The target is a thiamine-binding protein domain-containing protein.

Target sequence: MATVTAGFQVLPNGKDVDTDGVIPKIVEVVQNSGLTYHVGPMETVIEGSIDDVFNVIKSAQQVGIDEGASDVLTNIKLHYHKDGVSIKDKLTHVNEGMQGK

Starting nanobody, numbered sequentially along its chain: QVQLVETGGGSVQAGDSLTLSCAASERFYFFAAIGWYRQVPGKEREPVAALRVHTGSTNYADSVEGRFTISRDNAKNTMYLRMSSLKPEDTAVYYCAALRLLSRDESEIYWGQGTQVTVSS

In silico complex, binder last:
């Protein structure tokens, strides 16, 4: 099964939801997933099988609901290649360019 | 504080089936793994079955493989151990457990209070 990379952002909506309190809980879910991950300022990136990636994103959405959101908008960017895709490969090109300077 | 509560223990005869339940006070998605251990008096607590929360993969001790099945119901925050073809050697106190990764270098295992299973020959 090919490794995919997904960037995602969970946007909980609702008048009683503490959106700042949701973010650390989503990070905890990702941390406990065992998947390789990177937490960025705009989104969280995870790496794994497509099934594992979507299972984690589903849990992250549920955090929003469990914390009081009436609905959740989840932005997902998924990068699939038949031979796999990794976070390390994406960052290697950036780091090599910086070191070349 | 995470609380785990086992139910379903009891006395049965060899060859019978029994299902244990464990209710958690936190959603399972906060744990890396959940599972069952057992302890015979005078011996160390030993693993029986484990489930990795986010992949669904399972592990069983050799002595129970093919006879025991771990499962869960995420909506009810409850996991189960279905035990079939029980043997007197399965007599023990059974504990549910949950592994939580707290930080880069820190993890914690939460334990239930235990439930007695007694299998008579």

Every structure and outcome here is predicted, and none comes from measurement.

The first candidate is Phe31Trp/Thr55Ser. In the binder, Phe31 of CDR1 grazes target Asn32, and Thr55 of CDR2 rests against target Asp52. Predicted binding remains comparable, so the starting design stays the baseline. Trp31 still only grazes target Asn32, and Ser55 lightly brushes target Asp52 and Asn55. The larger ring apparently finds no extra surface to cover.

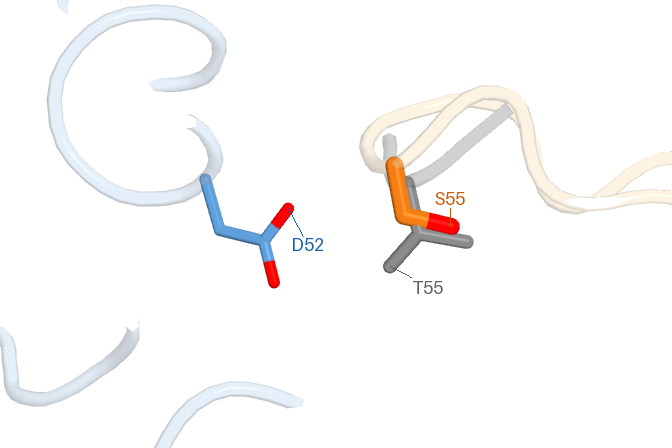
Thr55Ser is shown beside target Asp52, with the old side chain gray, the new one orange and the target blue. Dashes in these pictures mark polar contacts in a single prediction; the text follows the consensus of the predictions, so the two can differ.

Ala32Arg/Leu101Lys alters CDR1 and CDR3. Both old residues form backbone hydrogen bonds with target Asn32, and Leu101 also lies against that residue and bonds to target Gln31. The computed verdict is a gain, and the pair joins the baseline. Arg32 keeps its backbone bond, leans on target Asn32 and adds a hydrogen bond to the backbone of target Gln31, while Lys101 retains only the Asn32 contacts. Arginine's long, hydrogen-donating side chain plausibly suits this polar stretch of helix, although either mutation could be responsible.

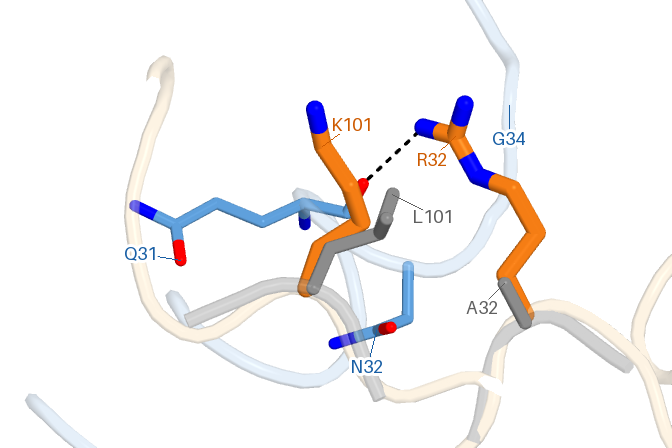
Ala32Arg and Leu101Lys are shown with target Gln31, Asn32 and Gly34.

Next comes Tyr29Val/His54Ser. Tyr29 of CDR1 lies across target Val29, Ser59, Gln62 and Val63 and hydrogen-bonds to Asp66, while His54 of CDR2 contacts target Ser33 and Val56. Introduced into the baseline, the pair produces a large predicted loss and is discarded. The complex cannot be modelled reliably, so the new contacts are unknown. Replacing both rings with short side chains probably leaves too little surface in contact.

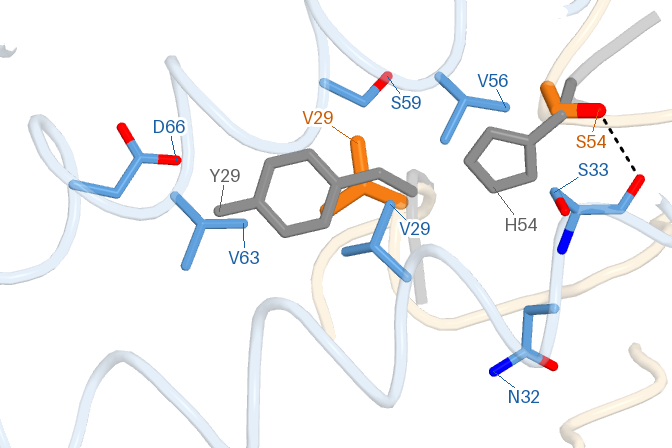
Tyr29Val and His54Ser appear with target Val29, Ser33, Val56, Ser59, Val63 and Asp66.

His54Asn/Ser57Arg replaces the same histidine, along with a CDR2 serine that has no lasting contact with the target. This candidate is predicted to be a better binder and becomes the baseline. Asn54 stays against target Ser33, hydrogen-bonds to the backbone of target Asp52 and Val56, and makes a backbone bond with target Asn55. Arg57 finds no steady partner, and binder Phe30 slips off target Val29. The compact amide's new bonds are the likeliest explanation, though an effect of Arg57 cannot be excluded.

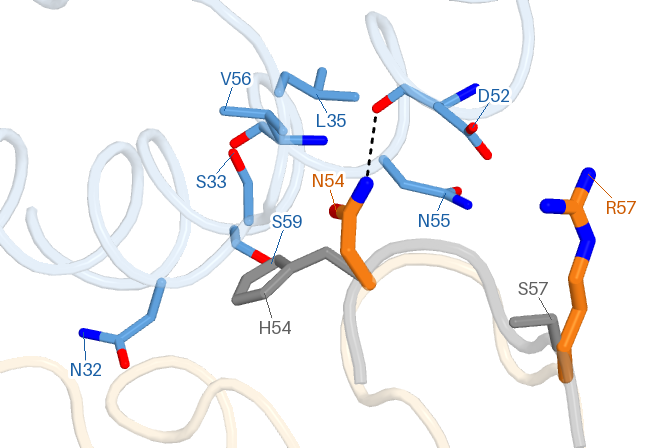
His54Asn and Ser57Arg are shown with target Ser33, Asp52, Asn55 and Val56.

Phe30Ser/Ser103Arg removes a CDR1 ring that lies on target Lys25 and Glu28, at a position that also makes a backbone bond with target Asn32. Ser103 of CDR3 only skims target Gln31. The candidate is expected to bind far worse than the baseline and is dropped. No dependable pose emerges. Serine presumably cannot cover the hydrocarbon stems of the target's lysine and glutamate, and the added arginine may also interfere.

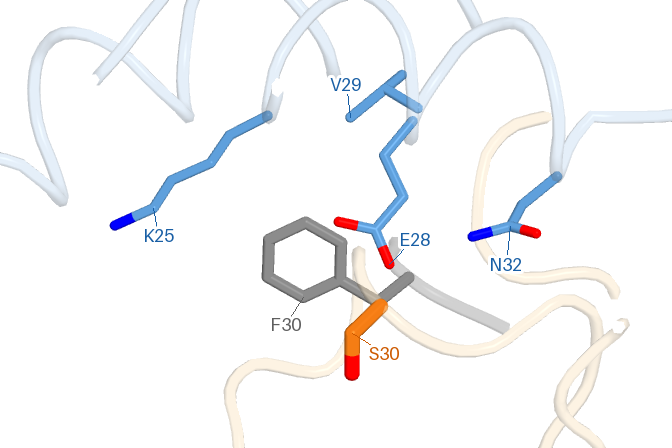
Phe30Ser is shown with target Lys25, Glu28, Val29 and Asn32.

Arg100Lys/Lys101Leu changes neighbours in CDR3. Arg100 forms a salt bridge with target Glu28, and Lys101 meets target Asn32 through packing and a backbone bond. Predicted binding deteriorates sharply, and the baseline stands. There is no trustworthy pose to explain the loss. Lysine preserves the charge at 100, and leucine occupied 101 at the start, so the effect may depend on the surrounding residues.

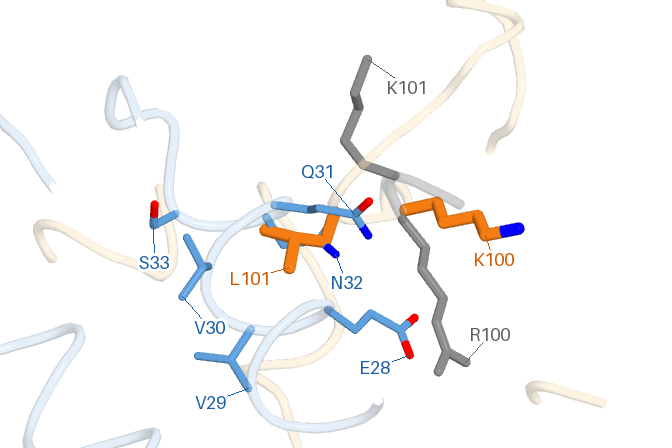
Arg100Lys and Lys101Leu are laid onto the baseline pose beside target Glu28, Gln31 and Asn32.

In Phe30Val/Phe31Tyr, the ring on target Lys25 and Glu28 changes together with the ring that grazes target Asn32. The computed verdict is a large loss, and neither mutation is kept. Val30 scarcely reaches these target residues, and Tyr31 remains peripheral, although binder Lys101 gains a backbone bond to target Gln31. Short, branched valine seems unable to stand in for the broad face of Phe30.

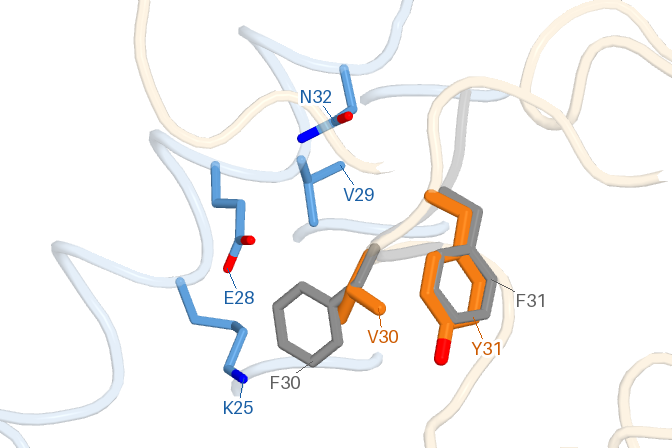
Phe30Val and Phe31Tyr appear with target Lys25, Glu28, Val29 and Asn32.

Tyr29Leu/Asn54Asp replaces the tyrosine bonded to target Asp66 and the asparagine bonded to the backbone of target Asp52 and Val56. In the baseline, these mutations produce a large predicted loss and are rejected. The binder cannot be placed with confidence. Lost hydrogen bonds are a plausible cause: leucine has no hydroxyl, and aspartate trades a donor for a negative charge near target Asp52.

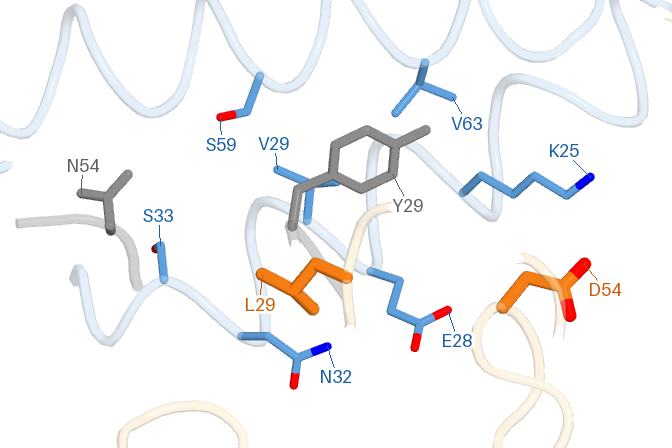
Tyr29Leu and Asn54Asp are shown with target Val29, Ser33, Ser59 and Val63.

Tyr29Arg/Phe30Tyr changes adjacent rings, the first reaching from target Val29 to Val63 and Asp66, the second covering target Lys25 and Glu28. The candidate is predicted to be a worse binder and is set aside. Arg29 forms a salt bridge with target Asp66 and keeps the old packing except at Val63. Tyr30 leaves target Glu28 to touch Val29 and Val63 as well as Lys25, and it hydrogen-bonds to target Asp66, against which binder Arg27 now rests. The new salt bridge apparently does not compensate for rearranging the aromatic contacts.

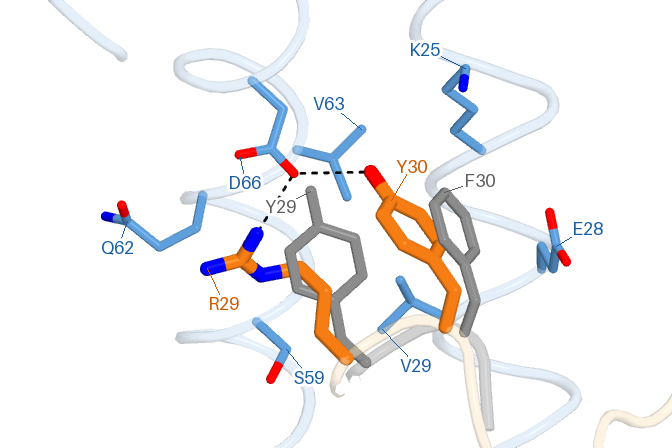
Tyr29Arg and Phe30Tyr are shown with target Lys25, Glu28, Val29, Val63 and Asp66.

Phe30Asn/Phe31Ile removes both the ring on target Lys25 and Glu28 and its neighbour near target Asn32. This binder is expected to hold the target far less well than the baseline, which is retained. Its position on the target is uncertain. A small polar amide is probably a poor substitute for Phe30, though Ile31 may share the cost.

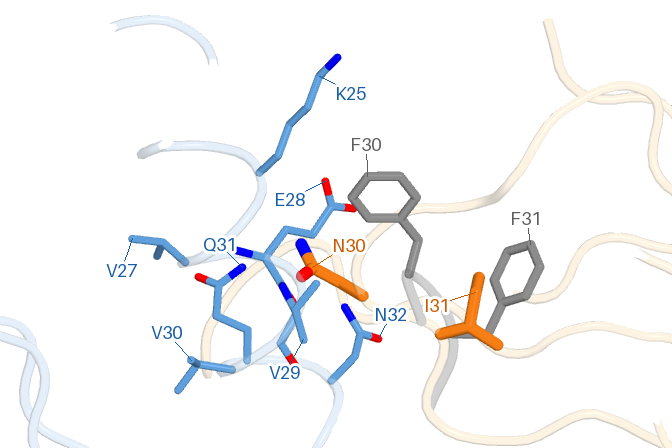
Phe30Asn and Phe31Ile are laid onto the baseline pose near target Lys25, Glu28, Val29 and Asn32.

Phe30Trp/Leu99Glu enlarges the ring on target Lys25 and Glu28 and puts a charge where Leu99 of CDR3 brushes target Asn32. Modelled binding deteriorates greatly, and the pair is discarded. Trp30 keeps both packing partners, and Glu99 stays marginal. Binder Arg27 gains packing on target Gln62 and Asp66, while Lys101 trades packing on target Asn32 for a backbone bond to Gln31. Binder Arg32, however, loses its hydrogen bonds to the backbone of target Gln31 and Asn32, suggesting that the extra bulk or charge disturbs this polar network.

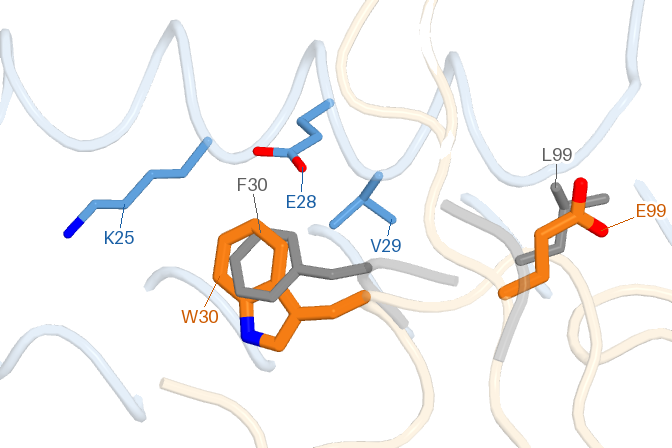
Phe30Trp and Leu99Glu appear with target Lys25, Glu28 and Val29.

Thr55Ser/Arg100Lys alters a threonine that now only grazes target Asp52 and the arginine paired with target Glu28. The computed verdict is a gain, and both mutations enter the baseline. Lys100 keeps the salt bridge, and Ser55 brushes target Asp52 and Asn55. Binder Phe30 regains target Val29, Lys101 exchanges packing on target Asn32 for a backbone bond to Gln31, and binder Glu26 approaches the like charge of target Glu28. A subtle repositioning may explain the gain. Each mutation has appeared before in a pair that brought no improvement, which shows why a pair's result cannot be assigned to each member.

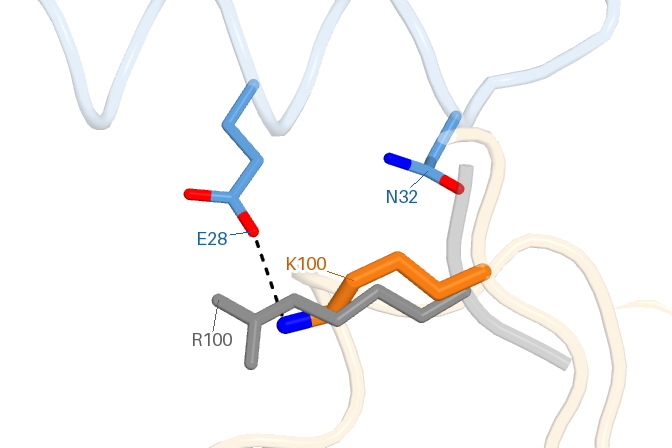
Arg100Lys is shown with target Glu28 and Asn32.

Arg32Ala/Ser55Thr restores two starting residues. Arg32 hydrogen-bonds to the backbone of target Gln31 and Asn32 and rests on Gly34, whereas Ser55 only skims target Asp52 and Asn55. Introduced into the baseline, the pair produces a predicted loss and is not kept. Ala32 merely lies against target Asn32, Thr55 grazes target Asp52, and binder Lys101 loses its bond to target Gln31. Alanine's inability to donate side-chain hydrogen bonds is the likely cause.

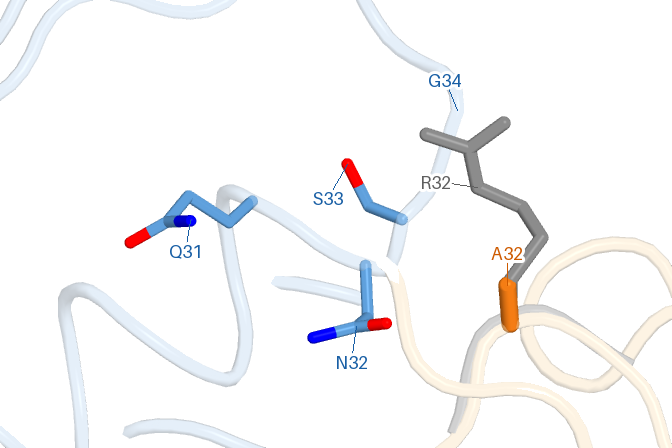
Arg32Ala is shown with target Gln31, Asn32, Ser33 and Gly34.

Phe30Leu/Ser103Gln replaces the ring spanning target Lys25, Glu28 and Val29, together with the serine near target Gln31. The prediction is a worse binder, so the baseline holds. Leu30 contacts only target Glu28, Gln103 remains at the margin, and binder Tyr29 adds packing on target Asp66. Hydrophobicity alone seems insufficient at position 30, where a flat ring covers more of the helix.

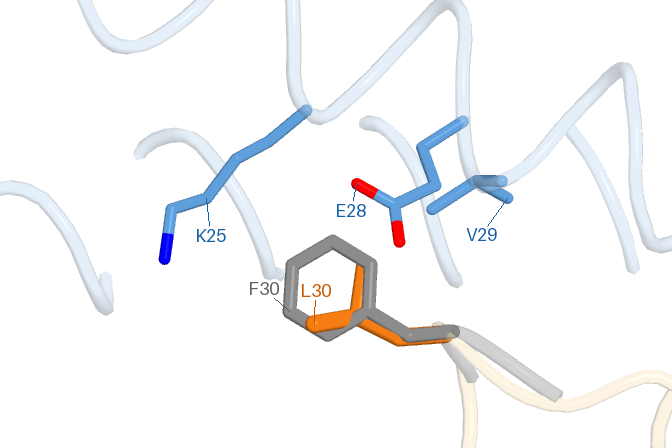
Phe30Leu appears with target Lys25, Glu28 and Val29.

Arg32Ala/Asn54His changes two side chains that bond to the target backbone, Arg32 at Gln31 and Asn32, and Asn54 at Asp52 and Val56. The candidate is expected to bind less well than the baseline and is dropped. Ala32 keeps packing and a backbone bond with target Asn32, and His54 keeps the contact with target Ser33 and the backbone bond to Asn55. The side-chain hydrogen bonds disappear at both positions, which probably accounts for the loss.

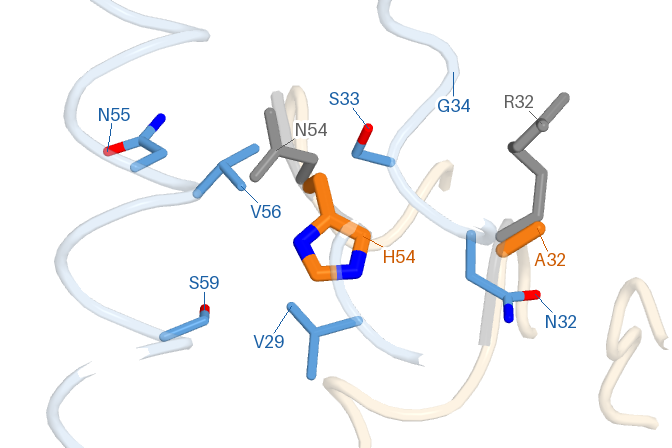
Arg32Ala and Asn54His are shown with target Asn32, Ser33, Gly34, Asn55 and Val56.

Asn54His/Lys101Leu pairs the same CDR2 mutation with replacement of the lysine that makes backbone bonds to target Gln31 and Asn32. Predicted binding deteriorates severely, and the baseline is unchanged. His54 now sits on target Lys58 and Ser59, and Leu101 on target Asn55 and Val56. Binder Arg32 loses its bonds to target Asn32, as does Leu102 its bond to target Gln31. The binder appears to have shifted, perhaps because leucine favors a less polar patch in this context.

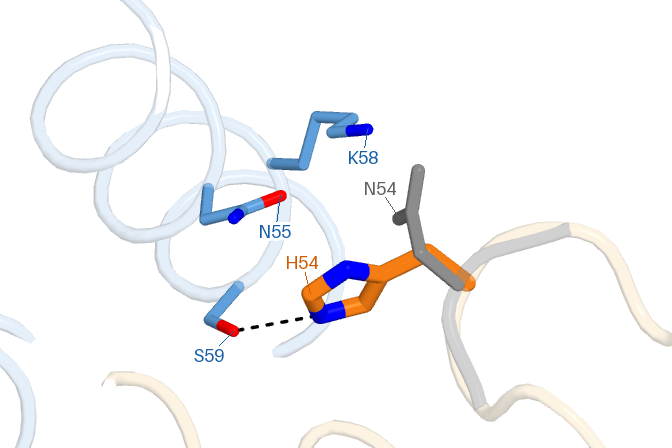
Asn54His is shown with target Asn55, Lys58 and Ser59, with the baseline binder laid onto the new pose.

Asn54Trp/Lys100Asn replaces the amide bonded to target Asp52 and Val56 and the lysine paired with target Glu28. The computed verdict is a large loss, and the pair is rejected. No reliable pose is found. Tryptophan may be too bulky for the CDR2 site, and neutral asparagine cannot maintain a salt bridge.

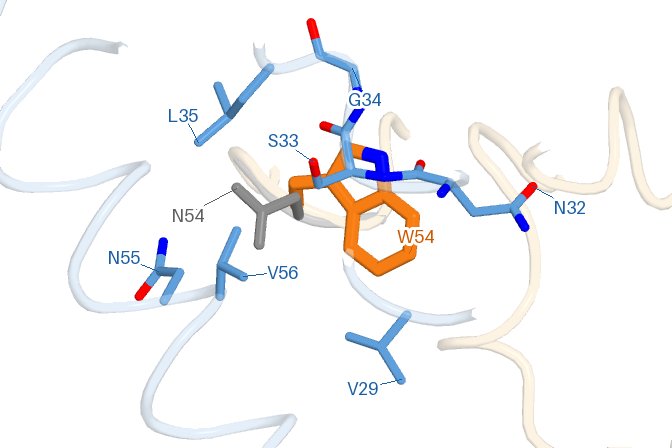
Asn54Trp is laid onto the baseline pose beside target Ser33, Leu35, Asn55 and Val56.

The best design overall carries Ala32Arg/His54Asn/Thr55Ser/Ser57Arg/Arg100Lys/Leu101Lys. It is predicted to bind far better than the starting nanobody, and its interface is modelled with confidence.

Final sequence: QVQLVETGGGSVQAGDSLTLSCAASERFYFFRAIGWYRQVPGKEREPVAALRVNSGRTNYADSVEGRFTISRDNAKNTMYLRMSSLKPEDTAVYYCAALKKLSRDESEIYWGQGTQVTVSS

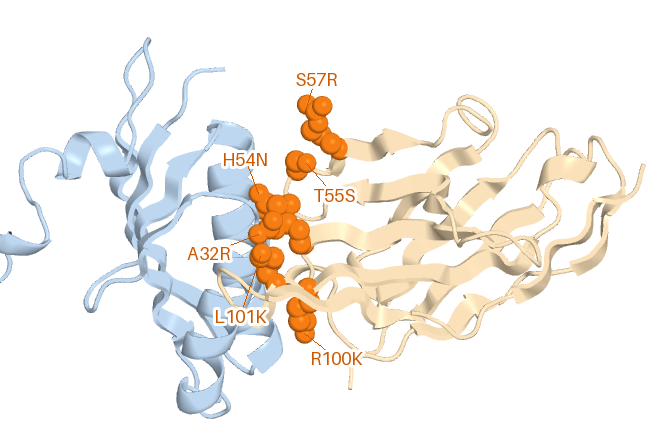
The final complex shows the target in pale blue and the binder in pale orange, with side chains that differ from the start as orange spheres.

Against this target, the predictions favor aromatic packing on the helices alongside hydrogen bonds to the target backbone. Because the mutations come in pairs, the preference at each position is an inference. In CDR1, the favored residues are Tyr29, which covers target Val29, Ser59, Gln62 and Val63 and bonds to Asp66, and Phe30, which lies over target Lys25, Glu28 and Val29. Binder Arg27 supplies a salt bridge to target Asp66, although no alternative is tested.

The polar contacts appear best served by a long donor, Arg32, reaching the backbone of target Gln31 and Asn32, and a compact neutral amide, Asn54, reaching that of target Asp52 and Val56. In CDR3, the predictions favor a positive charge at 100 opposite target Glu28, with lysine doing well alongside Ser55. They also favor Lys101, which joins Leu102 in backbone bonding around target Gln31. Binder positions 31, 55, 57, 99 and 103 make little direct contact.

The changes to avoid, as predicted, are replacing Tyr29 or Phe30 (the latter even with another aromatic residue), shortening Arg32 to alanine, placing an acid or a ring at 54, removing the charge at 100, and returning leucine to 101.